The target is a bacteriocin immunity protein from Bacilli.

Target sequence: MHLSIQNQLTLLHDLLDEQITYKKVSIDEYKQIKKLVQSIITNRDVEGELLNILPEIYYYGIKGENAQSYFAHITENEQKIKRWLRMINQVKLHQSG

Starting minibinder sequence: SEEERKELIEILKDSIDLLELIYKVMKSRGSDPKKIERVKKLLDKFKKALKKVESGGGSVSAAFSFFSEDFIPLALFLAIIAAAA

A model of the two together, with the target as the first chain:
């Protein structure tokens, strides 16, 4: 069974949402975000609007892995993360089956 | 500083990984050859910068100004847009 774009977007949304909700993250979660972005990019069903934010999210993961303070990294990027979550939600509604 | 150099190396390595994936996806989908060439040239620039930073022969400060943190996300964004179009 092919992993649906809806499942990929839900996983990405939940990873990001938990970070800003709890202000906590592990290095493995940053690695998961990077891998999920790569998987989404290869999905033939990805929408063009989503492609506008995926490189930003990937870069957030890169910086997170190298951050001296994960709390600071989350808080410094909180407004960007909220914008990404809004976009992901909009795309999920358009692609809802 | 050595801390900044180490961070730049990791950023460049991860950016190259994503650009390699984008390049492969564009080739497999038969994207516009001119757009594929643009991504390939960007990938080559990142690889060259990584070699300079890893060798320790060049100024990290000069390389860092060219590859500021804002430039790297922009370059990845432009590669994605080229692939989508």
């Amino acid at each position: 069974m092919h992993l649906s774009i809806q499942n990929q977007l839900t996983l990405l949304h939940d990873l990001l949402d938990e970070q800003i909700t709890y202000k906590k993250v592990s290095i493995d979660e940053y690695k998961q975000i990077k891998k999920l972005v790569q998987s989404i990019i290869t999905n033939r069903d990805v929408e063009g609007e989503l492609l506008n934010i995926l490189p930003e999210i990937y870069y957030y993961g890169i910086k997170g892995e190298n951050a001296q303070s994960y709390f600071a990294h989350i808080t410094e990027n909180e407004q960007k993360i909220k914008r990404w979550l809004r976009m992901i939600n909009q795309v999920k509604l358009h692609q809802s089956g | 500083s050595e801390e900044e150099r180490k961070e730049l190396i990791e950023i460049l390595k991860d950016s190259i990984d994503l650009l390699e994936l984008i390049y492969k996806v564009m080739k497999s989908r038969g994207s516009d050859p001119k757009k594929i060439e643009r991504v390939k040239k960007l990938l080559d620039k990142f690889k060259k910068a990584l070699k300079k930073v890893e060798s320790g022969g060049g100024s990290v400060s000069a390389a860092f100004s060219f590859f500021s943190e804002d430039f790297i996300p922009l370059a990845l964004f432009l590669a994605i847009i080229a692939a989508a179009a």

All structures and binding outcomes here are predictions from a scored model of the interface, not measurements.

Round 1 makes the mutation A83L in helix 4 of the starting binder, where Ala83 has no lasting contact with the target. Predicted binding is improved, and the variant becomes the template, the design on which further mutations are made. Leu83 only brushes target Ile41, but binder Ile22 now rests against Ile41 too, and binder Ala84 meets target Leu51. The larger side chain probably helps the binder settle around this hydrophobic patch.

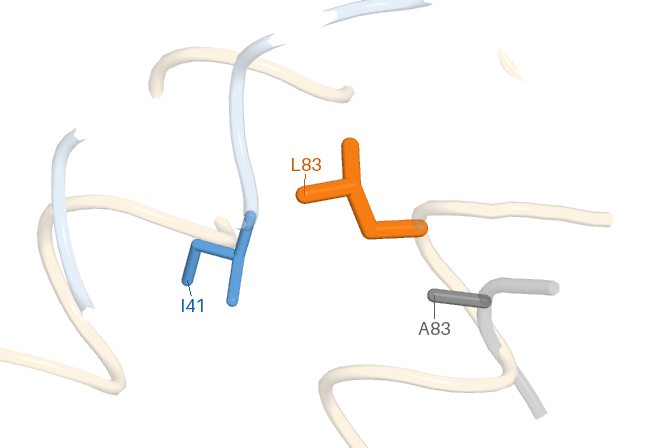
A83L beside target Ile41, with the old side chain in gray, the new one in orange and the target residue in blue. Throughout, dashed lines are the polar contacts of just the one model drawn; the discussion ignores those that don't recur across predictions.

Round 2 tests D14F in helix 1. Binder Asp14 forms a salt bridge with target Lys34, makes a backbone hydrogen bond with Tyr58, and lies against Ile62 near the like-charged Glu65. The variant is far inferior by the score. The model cannot place it reliably, plausibly because a bulky, nonpolar ring cannot replace the carboxylate's polar interactions.

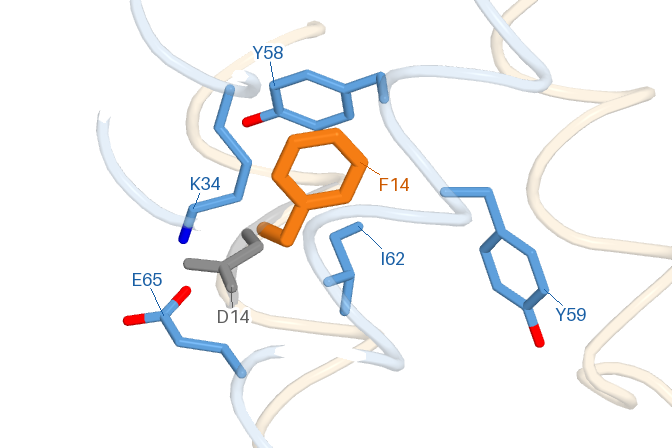
D14F overlaid on the template's pose, with target Lys34, Tyr58, Tyr59, Ile62 and Glu65.

In round 3, I11R replaces a helix 1 isoleucine that sits against target Ile62. The mutation is predicted to weaken binding greatly. No dependable bound arrangement emerges, and a likely cause is the substitution of a long, charged side chain into a contact between two aliphatic residues.

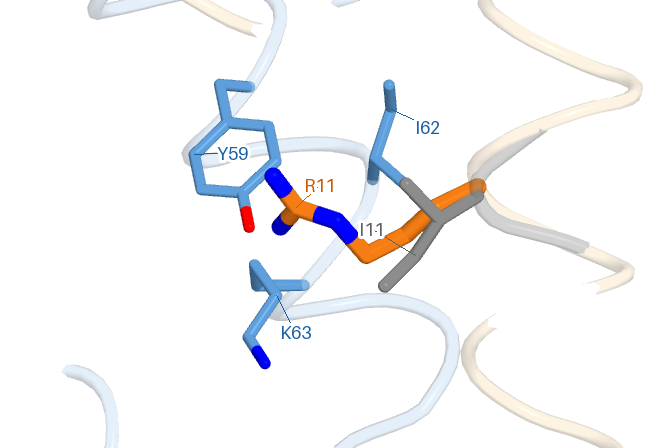
I11R superimposed on the template's pose, with target Tyr59, Ile62 and Lys63.

Round 4 introduces I81L in helix 4, where binder Ile81 contacts target Leu51. Predicted binding is essentially unchanged, and the template keeps isoleucine. Leu81 makes no persistent contact with the target, which suggests that the original one contributes little.

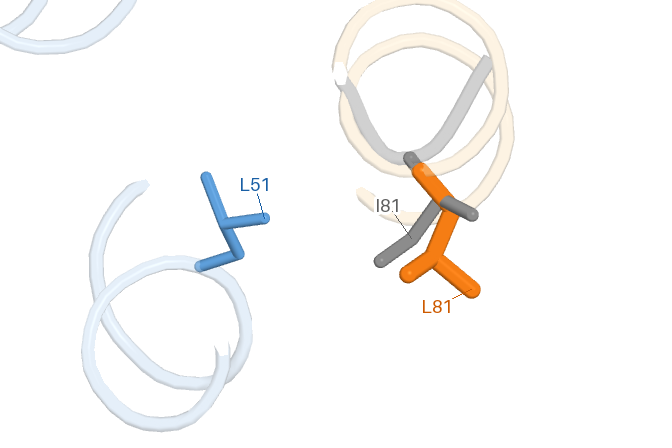
I81L beside target Leu51.

Round 5 lengthens an acidic side chain in helix 1 with D17E. Binder Asp17 grazes target Gln38 and Tyr58. By the model, the variant is about as likely to bind as the template, which is retained. Glu17 gains a hydrogen bond to target Gln38, whose benefit may be offset by the cost of ordering a more flexible side chain.

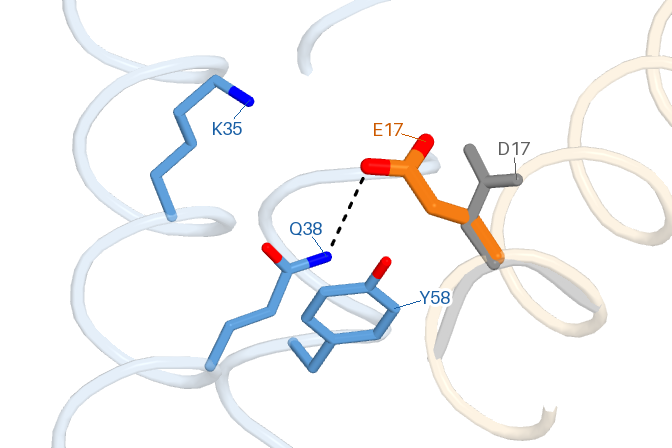
D17E with target Lys35, Gln38 and Tyr58.

Round 6 applies L83K to the binder leucine that lightly touches target Ile41. Predicted binding is sharply reduced, so Leu83 stays. The variant has no trustworthy pose. Since both alanine and leucine are accommodated here, the probable difficulty is a charge beside the target's hydrophobic patch.

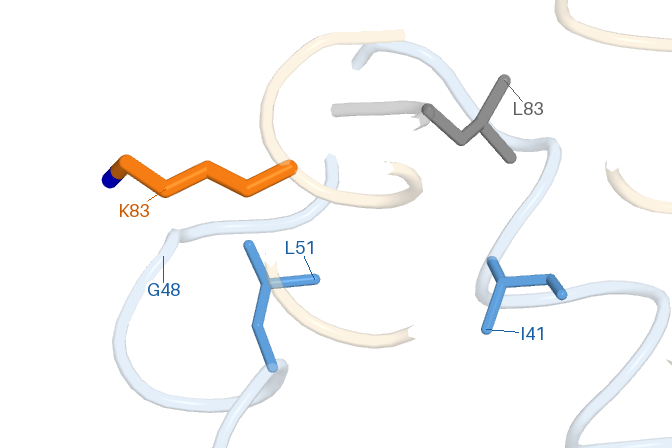
L83K laid onto the template's pose, with target Ile41, Gly48 and Leu51.

Round 7 examines D14E, at the binder aspartate that pairs with target Lys34 and contacts Tyr58 and Ile62. The variant is inferior by the score and is set aside. Glu14 preserves the salt bridge, backbone hydrogen bond and packing, and remains near target Glu65, so the contacts do not explain the loss. The extra methylene may strain a site sized for aspartate.

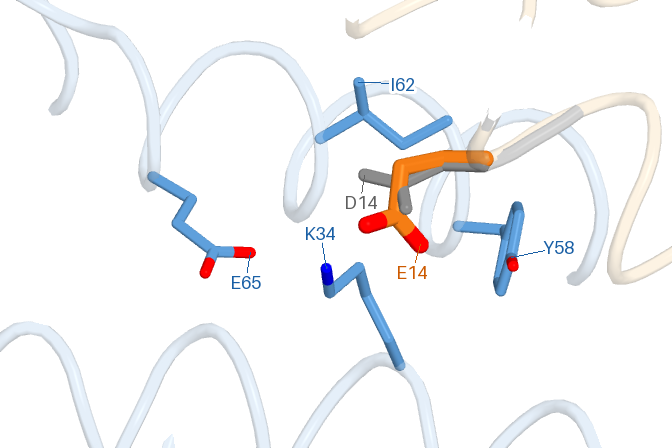
D14E among target Lys34, Tyr58, Ile62 and Glu65.

In round 8, E7D shortens the helix 1 glutamate that forms a salt bridge with target Lys63. The score rates the variant about level with the template, and Glu7 remains. Asp7 loses the bridge and only skims target Asn66, implying that this ion pair is worth little.

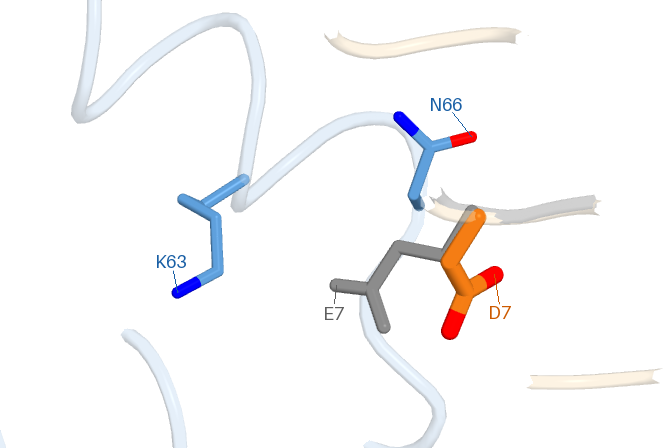
E7D with target Lys63 and Asn66.

Round 9 replaces the same partner of target Lys63 with an aromatic residue, E7Y. Predicted binding is again about the same, and the mutation is not adopted. Tyr7 leans on target Asn66 and has no salt bridge. Binder position 7 thus appears tolerant of changes in both size and charge.

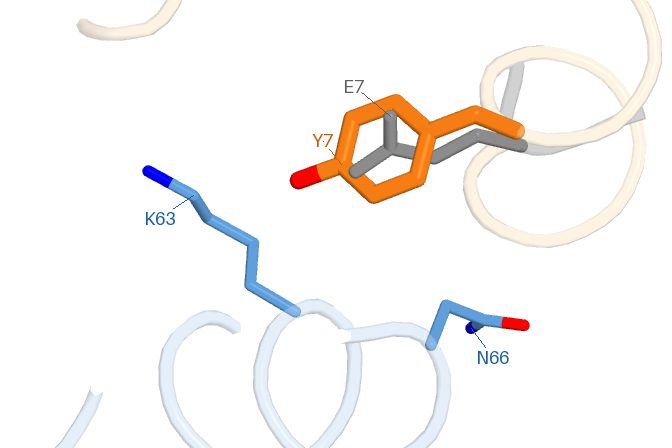
E7Y with target Lys63 and Asn66.

Round 10 tests D17L, at the binder aspartate in marginal contact with target Gln38 and Tyr58. The model finds this variant much less likely to bind and gives it no reliable placement. With glutamate tolerated and leucine not, the position seems to need a polar, perhaps acidic, side chain, although its sparse contacts do not account for so large an effect.

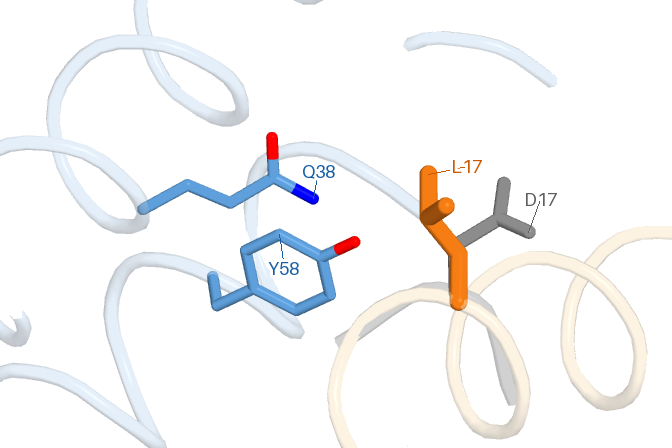
D17L overlaid on the template's pose, with target Gln38 and Tyr58.

Round 11 reverses a charge in helix 1 with R29E. Binder Arg29 hydrogen-bonds to the backbone of target Thr42 and lies against the like-charged Arg44. Predicted binding falls steeply, and the geometry of the complex becomes uncertain. Glutamate might have paired with target Arg44, but it cannot donate a hydrogen bond to a backbone carbonyl. Arginine's bond and packing probably outweigh the repulsion it brings.

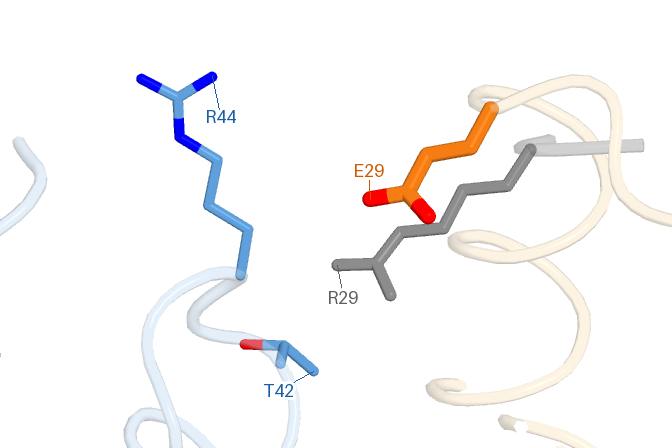
R29E with target Thr42 and Arg44.

Round 12 makes L76F in helix 4, where binder Leu76 just reaches target Pro55 and Tyr58. The variant is superior by the score and becomes the template, now carrying A83L and L76F. Phe76 nestles against target Pro55, Tyr58, Tyr59 and Ile62, and its broad ring likely covers this nonpolar, aromatic surface more fully. Elsewhere, binder Glu7 takes over from Glu10 against target Asn66, binder Leu21 gains target Ile41, and binder Phe77 loses target Asn52.

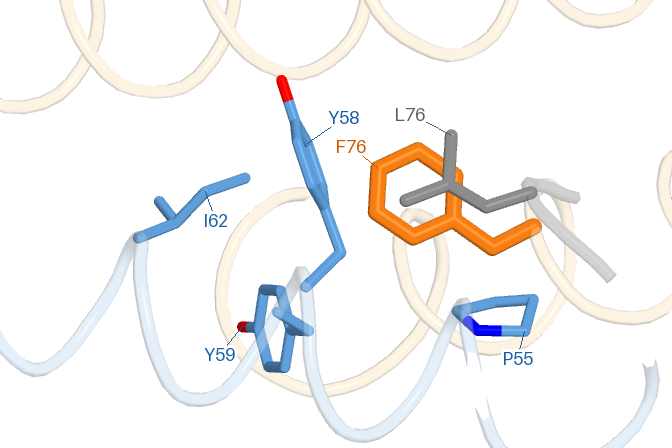
L76F among target Pro55, Tyr58, Tyr59 and Ile62.

In round 13, L18I exchanges a helix 1 leucine, which rests on target Tyr58, for its isomer. The mutation is predicted to weaken binding severely, and no convincing complex is found. Hydrophobicity hardly changes, so shape is the likelier cause: isoleucine branches nearer the backbone and may fit poorly against the tyrosine or within the helix.

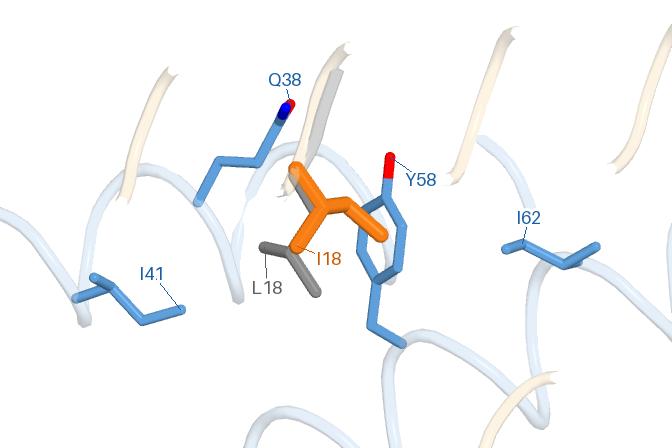
L18I superimposed on the template's pose, with target Gln38, Ile41, Tyr58 and Ile62.

Round 14 introduces S68A at a binder loop serine with no stable target contact. Predicted binding hardly moves, and the template stands. Ala68 likewise does not engage the target, consistent with a peripheral position. Binder Ile80 loses its contact with target Ile41 at no evident cost.

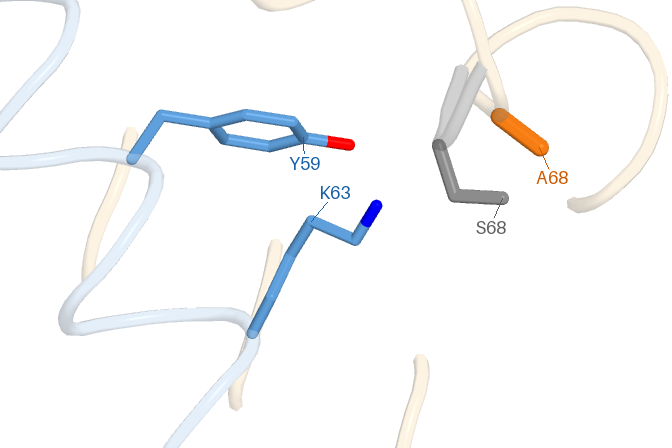
S68A with target Tyr59 and Lys63.

Round 15 tests E69D in helix 4. In the current template, binder Glu69 makes only glancing contact with target Tyr59. By the score, the variant is far inferior. Asp69 both hydrogen-bonds to and presses against that tyrosine, while binder Phe76 loses contact with it and binder Leu21 leaves target Ile41. The shorter acid may secure a local bond at the expense of the wider fit, though these changes do not clearly explain the size of the drop.

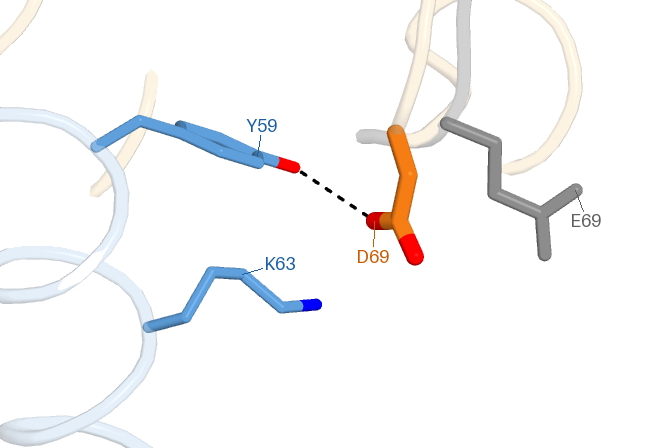
E69D with target Tyr59 and Lys63.

Round 16 makes P73V, replacing a helix 4 proline that sits against target Tyr59. The mutation is predicted to strengthen binding and is kept. Val73 retains that contact and adds target Pro55 and Glu56. Binder Glu69 gains a salt bridge with target Lys80, and binder Phe77 regains target Asn52. Meanwhile, binder Glu7, Leu21 and Phe76 lose target Asn66, Ile41 and Tyr59, respectively. The latter two losses also accompany E69D, so they are unlikely to explain that outcome alone. Valine probably helps through broader packing and by restoring the backbone amide hydrogen that proline lacks.

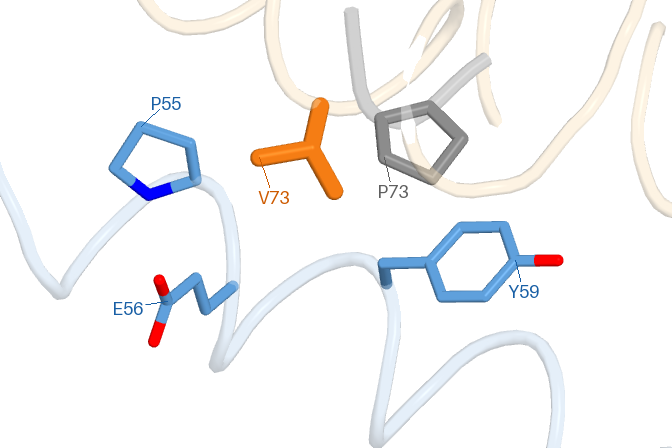
P73V with target Pro55, Glu56 and Tyr59.

The best design overall combines A83L, L76F and P73V. By the model, it is far more likely to bind than the starting design, and its interface is predicted with confidence.

Final minibinder sequence: SEEERKELIEILKDSIDLLELIYKVMKSRGSDPKKIERVKKLLDKFKKALKKVESGGGSVSAAFSFFSEDFIVLAFFLAIIALAA

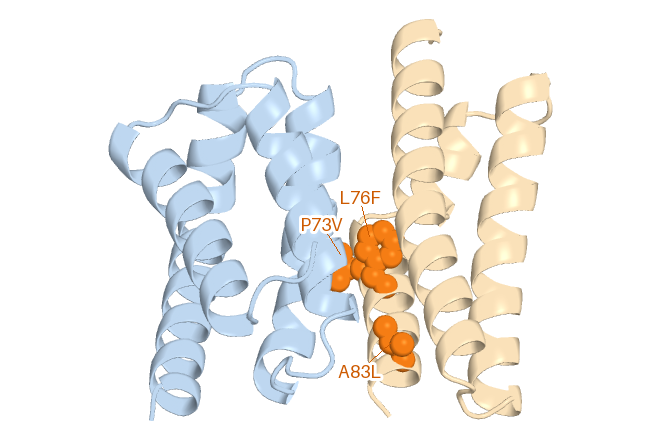
The whole final complex, with the target in pale blue, the binder in pale orange and the side chains from A83L, L76F and P73V as orange spheres.

The predictions favor a binder that covers two nonpolar areas of this target with helices 1 and 4. Target Pro55, Tyr58, Tyr59 and Ile62 receive binder Ile11, Leu18, Ile72, Val73 and Phe76, with phenylalanine preferred to leucine at 76, valine to proline at 73, and leucine to isoleucine at 18. The area around target Ile41 and Leu51 receives binder Leu21, Ile22, Phe77, Ile80, Ile81 and Leu83, with leucine preferred to alanine at 83.

Around this packing, the model favors specific polar residues on the binder: aspartate at 14 opposite target Lys34, aspartate or glutamate at 17, arginine at 29 by the backbone of target Thr42, and glutamate at 69 within reach of target Lys80. Binder positions 7, 68 and 81 tolerate the substitutions tried. The predictions argue against positive charge at 11 or 83, hydrophobic replacements at 14 or 17, charge reversal at 29, and changing the length of the acid at 14 or 69, even when the local contacts look as good or better.